# Fitting a nanobody to a charged surface on a DUF4258 protein

A surface that mixes charged and hydrophobic side chains poses a chemical problem: a binder must cover the nonpolar parts without stranding polar groups away from water. The site on this DUF4258 domain-containing protein from the Microgenomates group was such a surface, with lysines, arginines and a histidine on helices beside leucines on strands. All structures and outcomes here were computed, with no affinity measurements behind them.

Target sequence: MDKNYGGIIWTNHAISRMRDRGIKQSDAWAVWKNPDKSEYSKSKGGWVYERTFGRVTIGVVAKKSENNEWLILSVWSRLR

Starting nanobody (VHH): EVQLVESGGGLVQAGGSLRLSCVASGIISDDDYLAWYRQPPGNERDWVATIIDGYKLYADSVKGRFTVSRDNAKNTLYLQMNSLEPEDTATYYCWDYDDDIWGQGTLVTVSS

Predicted structure:
């Protein structure tokens, strides 16, 4: 997986979660780029984006760095 | 299975400094998504700082005053708090994202 895929930064934590859960990086990027839902989460200290792909909803946690660059901090999935 | 223990809280005068520690019972690494939160008396827990992959992220209210860091050899997360103000009075907690676990908290009281 590419740490700079789609012009944003993917943390090792996010890459590890995608690998462990069989989530394609291109799908997680699509969630960040064009989410179905977006919400700021105080408990995660960042933006939560979600998108449903058929029976699967994929989510990402994202936040801007001090250098104004987007970081993907974590990625998950669930069945709908 | 992972436990987190905060320490280093206490009473400090405004303008002072304090360093908090959070010791993890398991091995931590740069991949771990770790954070500091605080709960002011009578209020909800608020996010303070996150460290992940060497990125350090801060709430606006603490930027330039607080620094988060990690010593993986000691399985310890740190929060250096400078230029403390009475509004920083809270119980401070460390948090592990993946296990959704919290430490017991350490009380910081900043007197004017």
């Amino acid at each position: 997986m590419d740490k700079n895929y789609g012009g944003i930064i993917w943390t090792n934590h996010a890459i590890s979660r995608m690998r462990d859960r069989g989530i394609k990086q291109s799908d997680a990027w699509a969630v960040w780029k064009n989410p179905d839902k977006s919400e700021y989460s105080k408990s995660k200290g960042g933006w939560v984006y979600e998108r449903t792909f058929g029976r699967v909803t994929i989510g990402v946690v994202a936040k801007k760095s001090e250098n104004n660059e987007w970081l993907i901090l974590s990625v998950w999935s669930r069945l709908r | 299975e992972v436990q987190l223990v905060e320490s280093g809280g206490g009473l400090v005068q405004a303008g002072g400094s304090l360093r908090l520690s959070c010791v993890a019972s398991g091995i931590i690494s740069d991949d771990d998504y770790l954070a500091w939160y605080r709960q002011p008396p009578g209020n909800e827990r608020d996010w303070v700082a996150t460290i992940i992959d060497g990125y350090k992220l801060y709430a606006d209210s603490v930027k330039g005053r607080f620094t988060v860091s990690r010593d993986n050899a000691k399985n310890t997360l740190y929060l250096q708090m400078n230029s403390l103000e009475p509004e920083d009075t809270a119980t401070y907690y460390c948090w592990d994202y993946d296990d959704d676990i919290w430490g017991q908290g350490t009380l910081v009281t900043v007197s004017s």

Numbering ran sequentially along each chain rather than by an antibody scheme. Each variant was made from, and compared with, the current lead, initially the starting nanobody. Mutation positions always refer to the binder.

## 1. Position 97

Mutating Y to R at position 97, in CDR3, was disfavored by the calculation. The tyrosine had packed against target H13, K44 and S74, whereas arginine kept only a hydrogen bond to S74. Besides giving up that packing, it placed a positive charge near target R17 and K44, probably an unwelcome pairing.

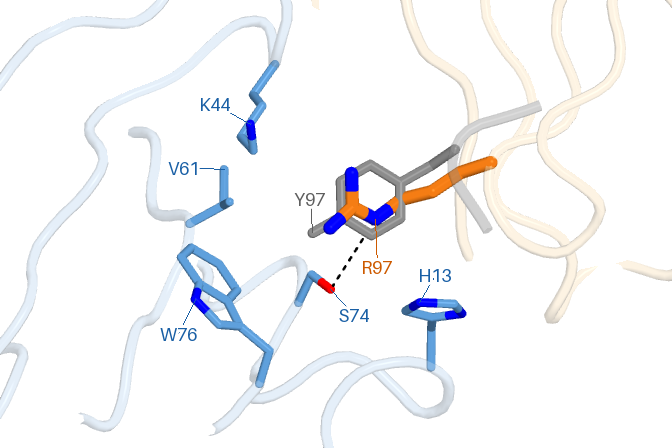
Y to R at position 97 near target H13, K44 and S74, with the old side chain gray, the new one orange and target residues blue. Only one of the repeated predictions is pictured each time, with dashes for its possible hydrogen bonds; the text follows the consensus of the predictions, so the two can differ.

## 2. Positions 31 and 57

D to S at position 31 (CDR1) with L to Y at position 57 (CDR2) was disfavored. Binder D31 had only grazed target N12 and H13, while L57 had rested on target K63, S65 and L71. The variant could not be placed reliably on the target, leaving the cause unclear.

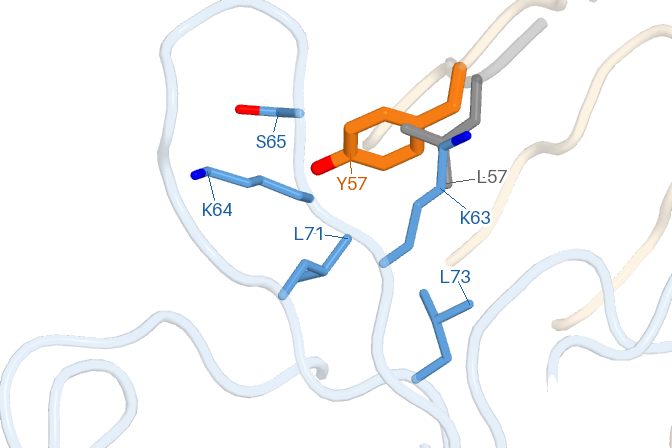
L to Y at position 57 near target K63, S65 and L71.

## 3. Position 58

The calculation was indifferent to Y to F at position 58, in CDR2. Both rings merely brushed target E66, so the hydroxyl apparently contributed little.

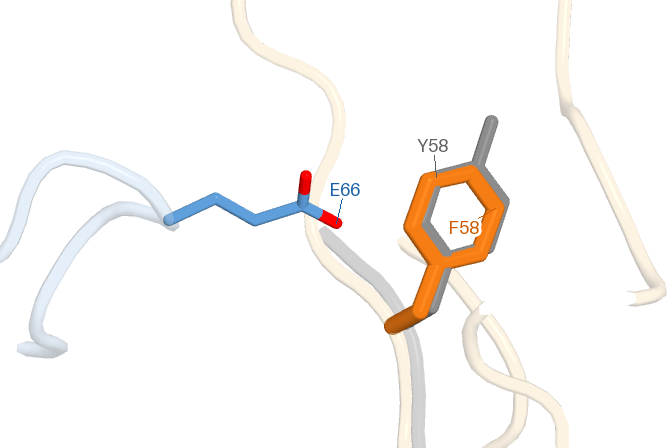
Y to F at position 58 beside target E66.

## 4. Positions 58 and 97

Y to R at position 58 together with Y to E at position 97 was favored, and this variant became the current lead. Binder R58 turned a glancing contact with target E66 into a salt bridge. Binder E97 traded ring packing for hydrogen bonds to target H13 and S74 and a salt bridge with R17, and binder D31 gained a backbone hydrogen bond to H13. Both new charges found complementary partners, so this variant alone could not apportion the credit.

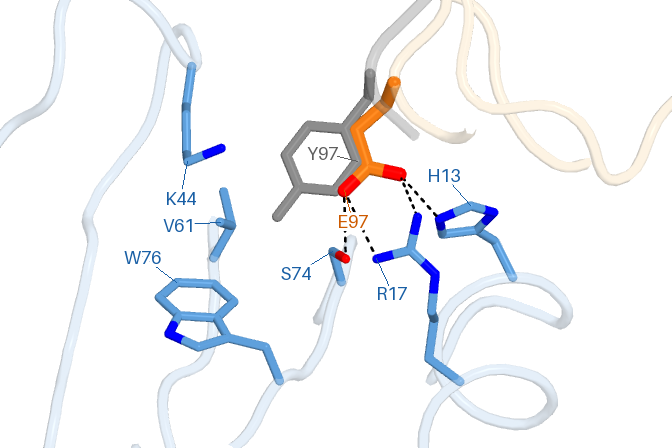
Y to E at position 97 among target H13, R17, K44 and S74.

## 5. Position 31

D to N at position 31 was neither favored nor disfavored, and was not kept. The aspartate had hydrogen-bonded to target N12 and, through its backbone, to H13; asparagine hardly reached either. These bonds seemed dispensable, perhaps because water could replace them.

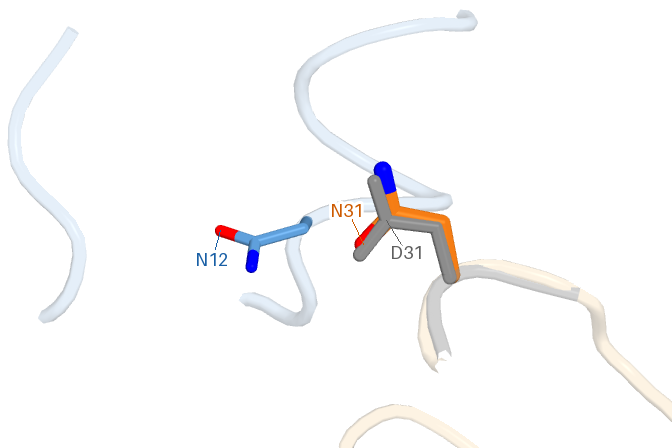
D to N at position 31 beside target N12.

## 6. Positions 33 and 52

Combining Y to L at position 33 (CDR1) with I to V at position 52 (CDR2) made no appreciable difference, and the current lead stood. Leucine preserved packing on target H13 and L73 but lost the tyrosine's contact with S74 and its hydrogen bond to the K44 backbone. Valine still met target T11 and H13, though not L73. Modest trimming that preserved nonpolar contact appeared tolerable.

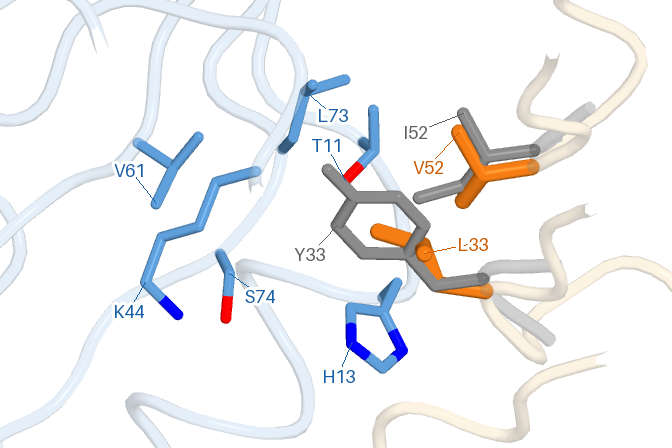
Y to L at position 33 and I to V at position 52 near target T11, H13 and L73.

## 7. Positions 55 and 57

The calculation strongly disfavored Y to I at position 55 with L to T at position 57, both in CDR2. Position 55 kept target L71 but lost I9, and position 57 kept target K63 but lost L71 and L73. Binder I52 also lost its packing on target L73, and binder D53 its packing on T11. Together, the smaller side chains probably left the hydrophobic strand surface poorly covered.

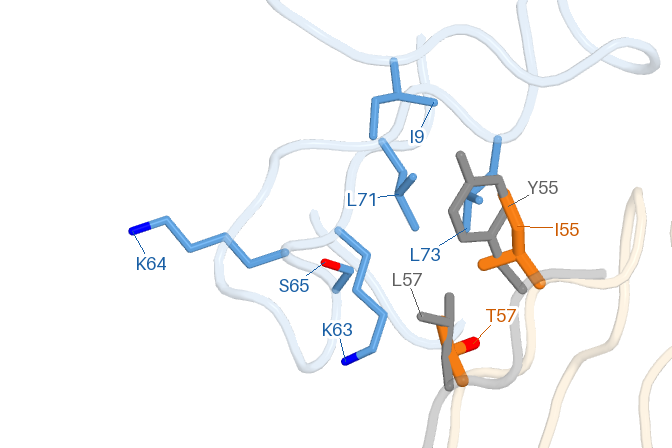
Y to I at position 55 and L to T at position 57 near target I9, K63, L71 and L73.

## 8. Position 58

Reverting R to Y at position 58 left the outcome essentially unchanged, so the current lead retained arginine. Tyrosine made no lasting target contact, yet losing the salt bridge with target E66 cost nothing evident. This pointed to binder E97 as the main source of the gain in variant 4.

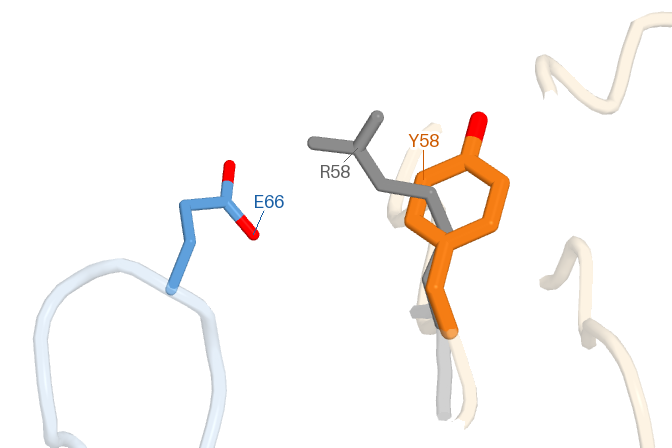
R to Y at position 58 beside target E66.

## 9. Positions 31, 58, 97 and 98

D to A at position 31, R to E at position 58, E to Y at position 97 and D to N at position 98 were heavily disfavored as a set. No dependable binding geometry emerged. Both CDR3 carboxylates that had engaged target H13 and R17 were gone, and an acid replaced the partner of target E66. Lost charge complementarity was a plausible cause, though no single mutation could be blamed.

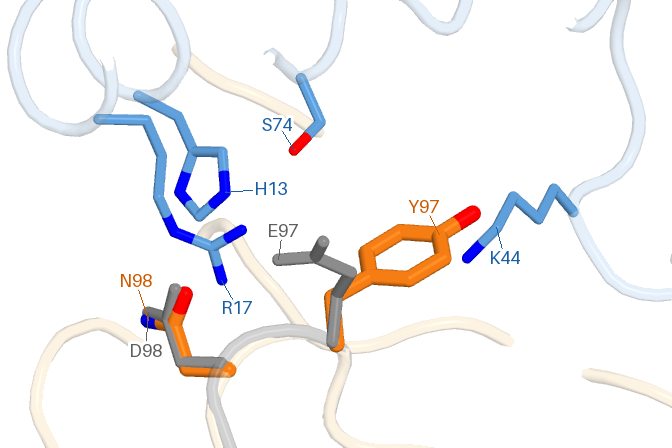
E to Y at position 97 and D to N at position 98, laid onto the earlier design's pose near target H13 and R17.

## 10. Positions 33 and 55

Y to A at position 33 with Y to F at position 55 was disfavored by the calculation. Phenylalanine preserved packing on target I9 and L71, but alanine reached only H13, giving up L73, S74 and the K44 backbone. The salt bridge from binder E97 to target R17 also disappeared. The contacts thus cast suspicion on position 33.

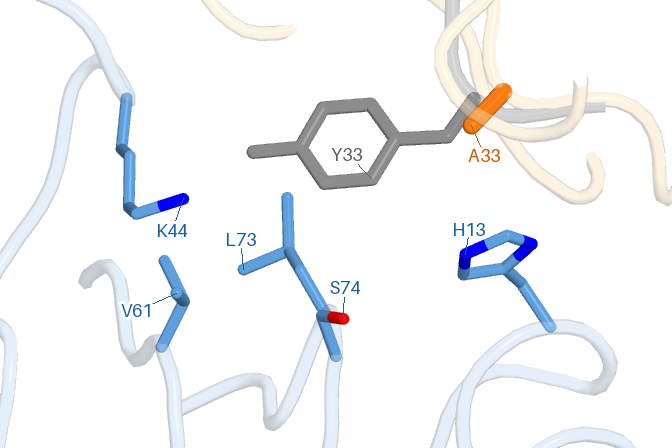
Y to A at position 33 near target H13, K44, L73 and S74.

## 11. Positions 31 and 55

With D to N at position 31 and Y to F at position 55, the calculation showed no preference, and neither was kept. Asparagine again lost the hydrogen bonds to target N12 and H13, while phenylalanine still covered I9 and L71. The hydroxyl at position 55 therefore seemed unnecessary, which further implicated the alanine in variant 10.

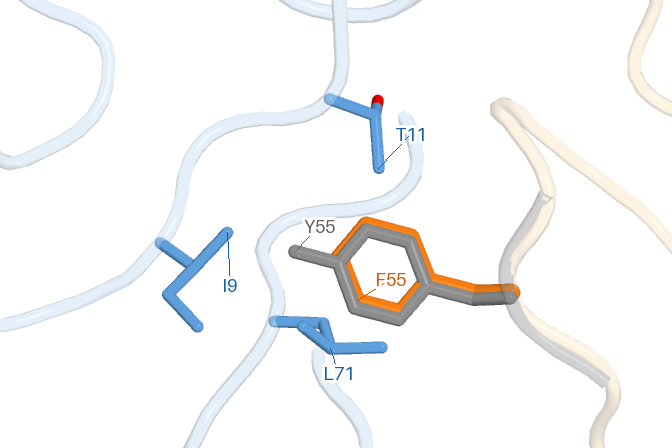
Y to F at position 55 near target I9, T11 and L71.

## 12. Positions 52 and 98

Pairing I to F at position 52 with D to Y at position 98 was strongly disfavored. Binder I52 had fitted against target T11, H13 and L73, and D98 had bonded to H13 and R17. The variant's placement was uncertain; crowding at position 52, the missing charge at 98, or both might have been responsible.

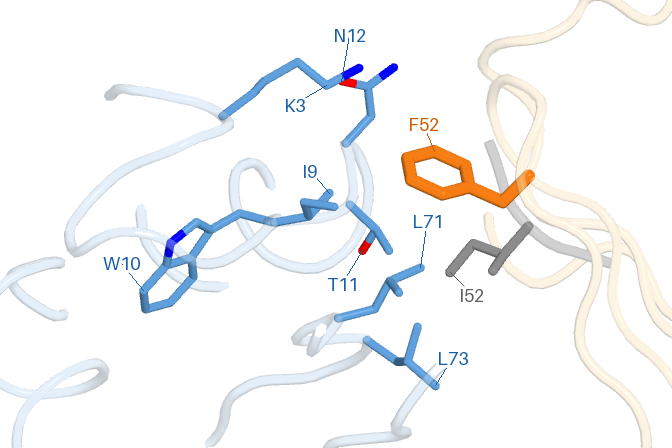
I to F at position 52 near target T11, N12 and L73.

## 13. Positions 53 and 57

D to I at position 53 (CDR2) plus L to G at position 57 was also sharply disfavored, with no credible complex. Binder D53 had formed a salt bridge with target K3 and a hydrogen bond to the N12 backbone, neither available to an isoleucine side chain. Glycine removed the leucine's cover over target K63, L71 and L73. Either loss could have mattered.

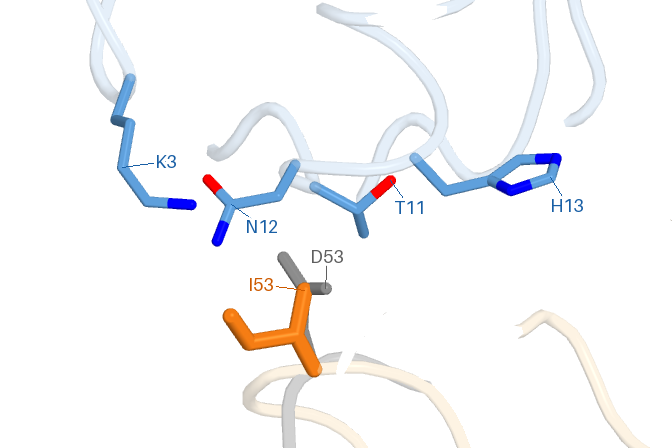
D to I at position 53, laid onto the earlier design's pose near target K3, T11 and N12.

## 14. Position 33

The calculation disfavored Y to N at position 33. Where tyrosine had packed on target H13, L73 and S74, asparagine only skimmed L73, and binder L57 lost contact with target L71. Read alongside the leucine and alanine variants, this suggested that position 33 needed nonpolar bulk in this binding orientation.

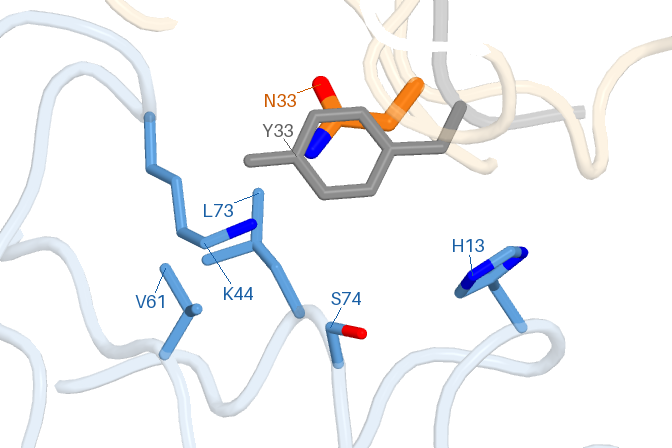
Y to N at position 33 near target H13, L73 and S74.

## 15. Positions 31, 53, 97 and 98

A variant carrying D to S at position 31, D to L at position 53, E to A at position 97 and D to S at position 98 was heavily disfavored. It had no reliable predicted pose. Removing the acids that had engaged target K3, N12, H13 and R17 probably left too little to complement this basic surface.

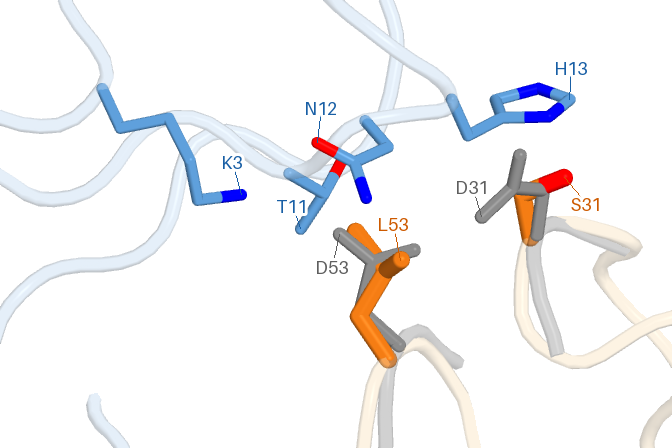
D to L at position 53 and D to S at position 31, laid onto the earlier design's pose near target K3, N12 and H13.

## 16. Positions 31, 33, 53 and 57

D to Y at position 31, Y to W at position 33, D to V at position 53 and L to Y at position 57 were together strongly disfavored. The variant found no convincing placement. It removed the acids facing target K3 and N12 and enlarged both side chains contacting L73, so lost polar bonds and crowding could not be told apart.

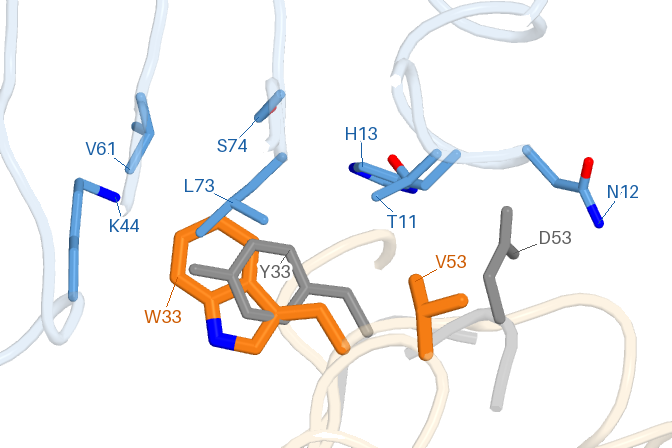
Y to W at position 33 and D to V at position 53 near target T11, N12, H13 and L73.

## 17. Position 55

Truncating Y to A at position 55 was disfavored. Tyrosine had lain against target I9 and L71, while alanine held no persistent contact. Since phenylalanine had been tolerated, the ring's nonpolar surface was probably what counted.

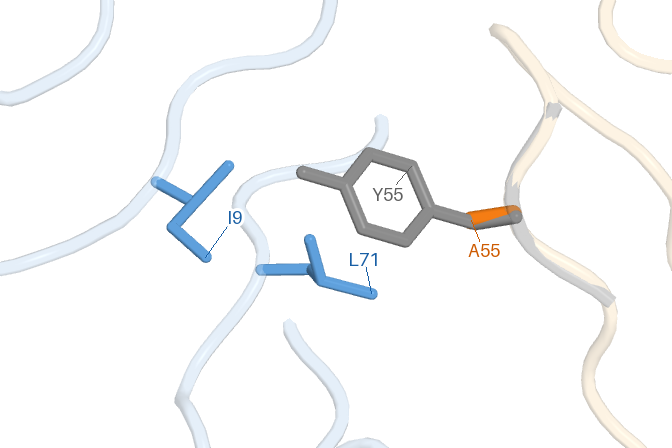
Y to A at position 55 beside target I9 and L71.

## 18. Position 57

L to W at position 57 was favored by the calculation and gave a new current lead. Tryptophan retained the leucine's packing on target K63, L71 and L73, added K64, and hydrogen-bonded to the K64 backbone. Its broad ring and NH donor apparently outweighed the loss of binder Y55's contact with target I9. Tyrosine here had appeared only alongside other mutations, so those variants had not ruled out an aromatic residue.

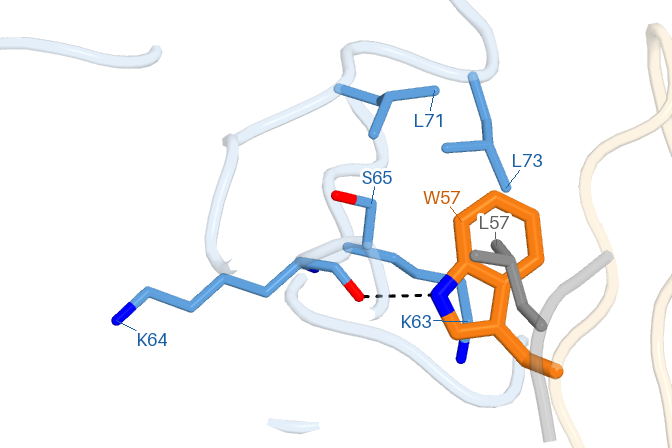
L to W at position 57 near target K63, K64, L71 and L73.

## 19. Positions 29, 32, 33 and 58

The calculation favored S to L at position 29, D to R at position 32, Y to S at position 33 and R to Y at position 58, and all were carried forward. Positions 29 and 58 made no sustained target contact before or after. Binder R32 newly grazed target H13, and S33 kept only H13 from the tyrosine's contacts.

The nanobody also shifted on the target. Binder D31 lost its contacts with target N12 and H13, while binder W47 gained packing on K42 and S43, and binder T50 a hydrogen bond to the S43 backbone. The new orientation might explain why a small residue at position 33 was now acceptable, but no mutation could be credited individually.

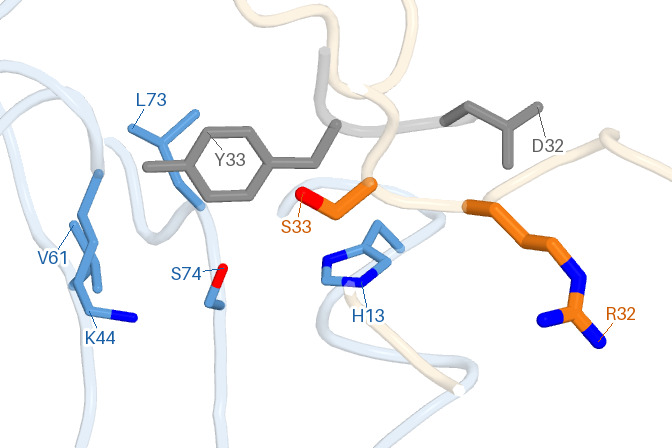
Y to S at position 33 and D to R at position 32 near target H13, K44 and L73.

## What the predictions favored at this site

Variant 19 was the best design overall, strongly favored over the start and with a confidently predicted interface. It differed from the start by L29, R32, S33, W57 and E97.

Final nanobody: EVQLVESGGGLVQAGGSLRLSCVASGIILDDRSLAWYRQPPGNERDWVATIIDGYKWYADSVKGRFTVSRDNAKNTLYLQMNSLEPEDTATYYCWDEDDDIWGQGTLVTVSS

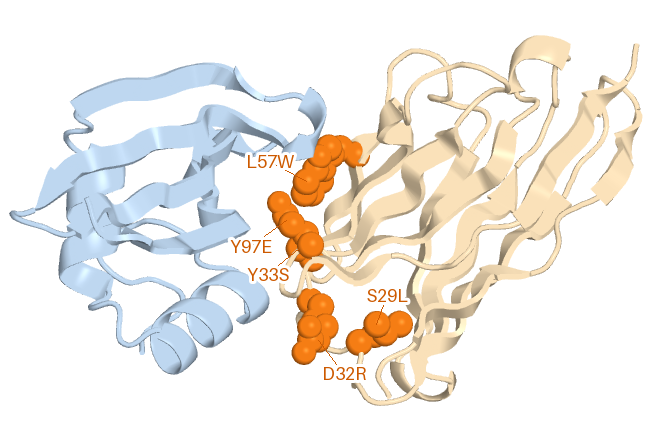
The final complex, with the target pale blue, the binder pale orange and side chains that differ from the start as orange spheres.

The predictions favored acids facing the target's basic residues. In the final model, binder D98 engaged target H13 and R17, binder E97 had switched its salt bridge to K44, and framework D60 paired with K42. Binder D53 hydrogen-bonded to the backbone of target N12 and H13.

They also favored nonpolar cover over target T11, L71 and L73, supplied by an aliphatic residue at binder position 52 and an aromatic ring at 55. Tryptophan was preferred at 57, where it finally lay along target S43 to G45 and L73 and bonded to the K42 and S43 backbone, supported by binder W47 and T50. Binder positions 31 and 58 tolerated the loss of their polar contacts.

The changes to avoid, by these predictions, were arginine at position 97, removal of several interface acids at once, and loss of the ring at 55. Variants that shrank position 57 or replaced D53 were always disfavored, though each carried other mutations. Position 33 depended on context: it appeared to need bulk in the original orientation, yet accepted serine in the shifted one.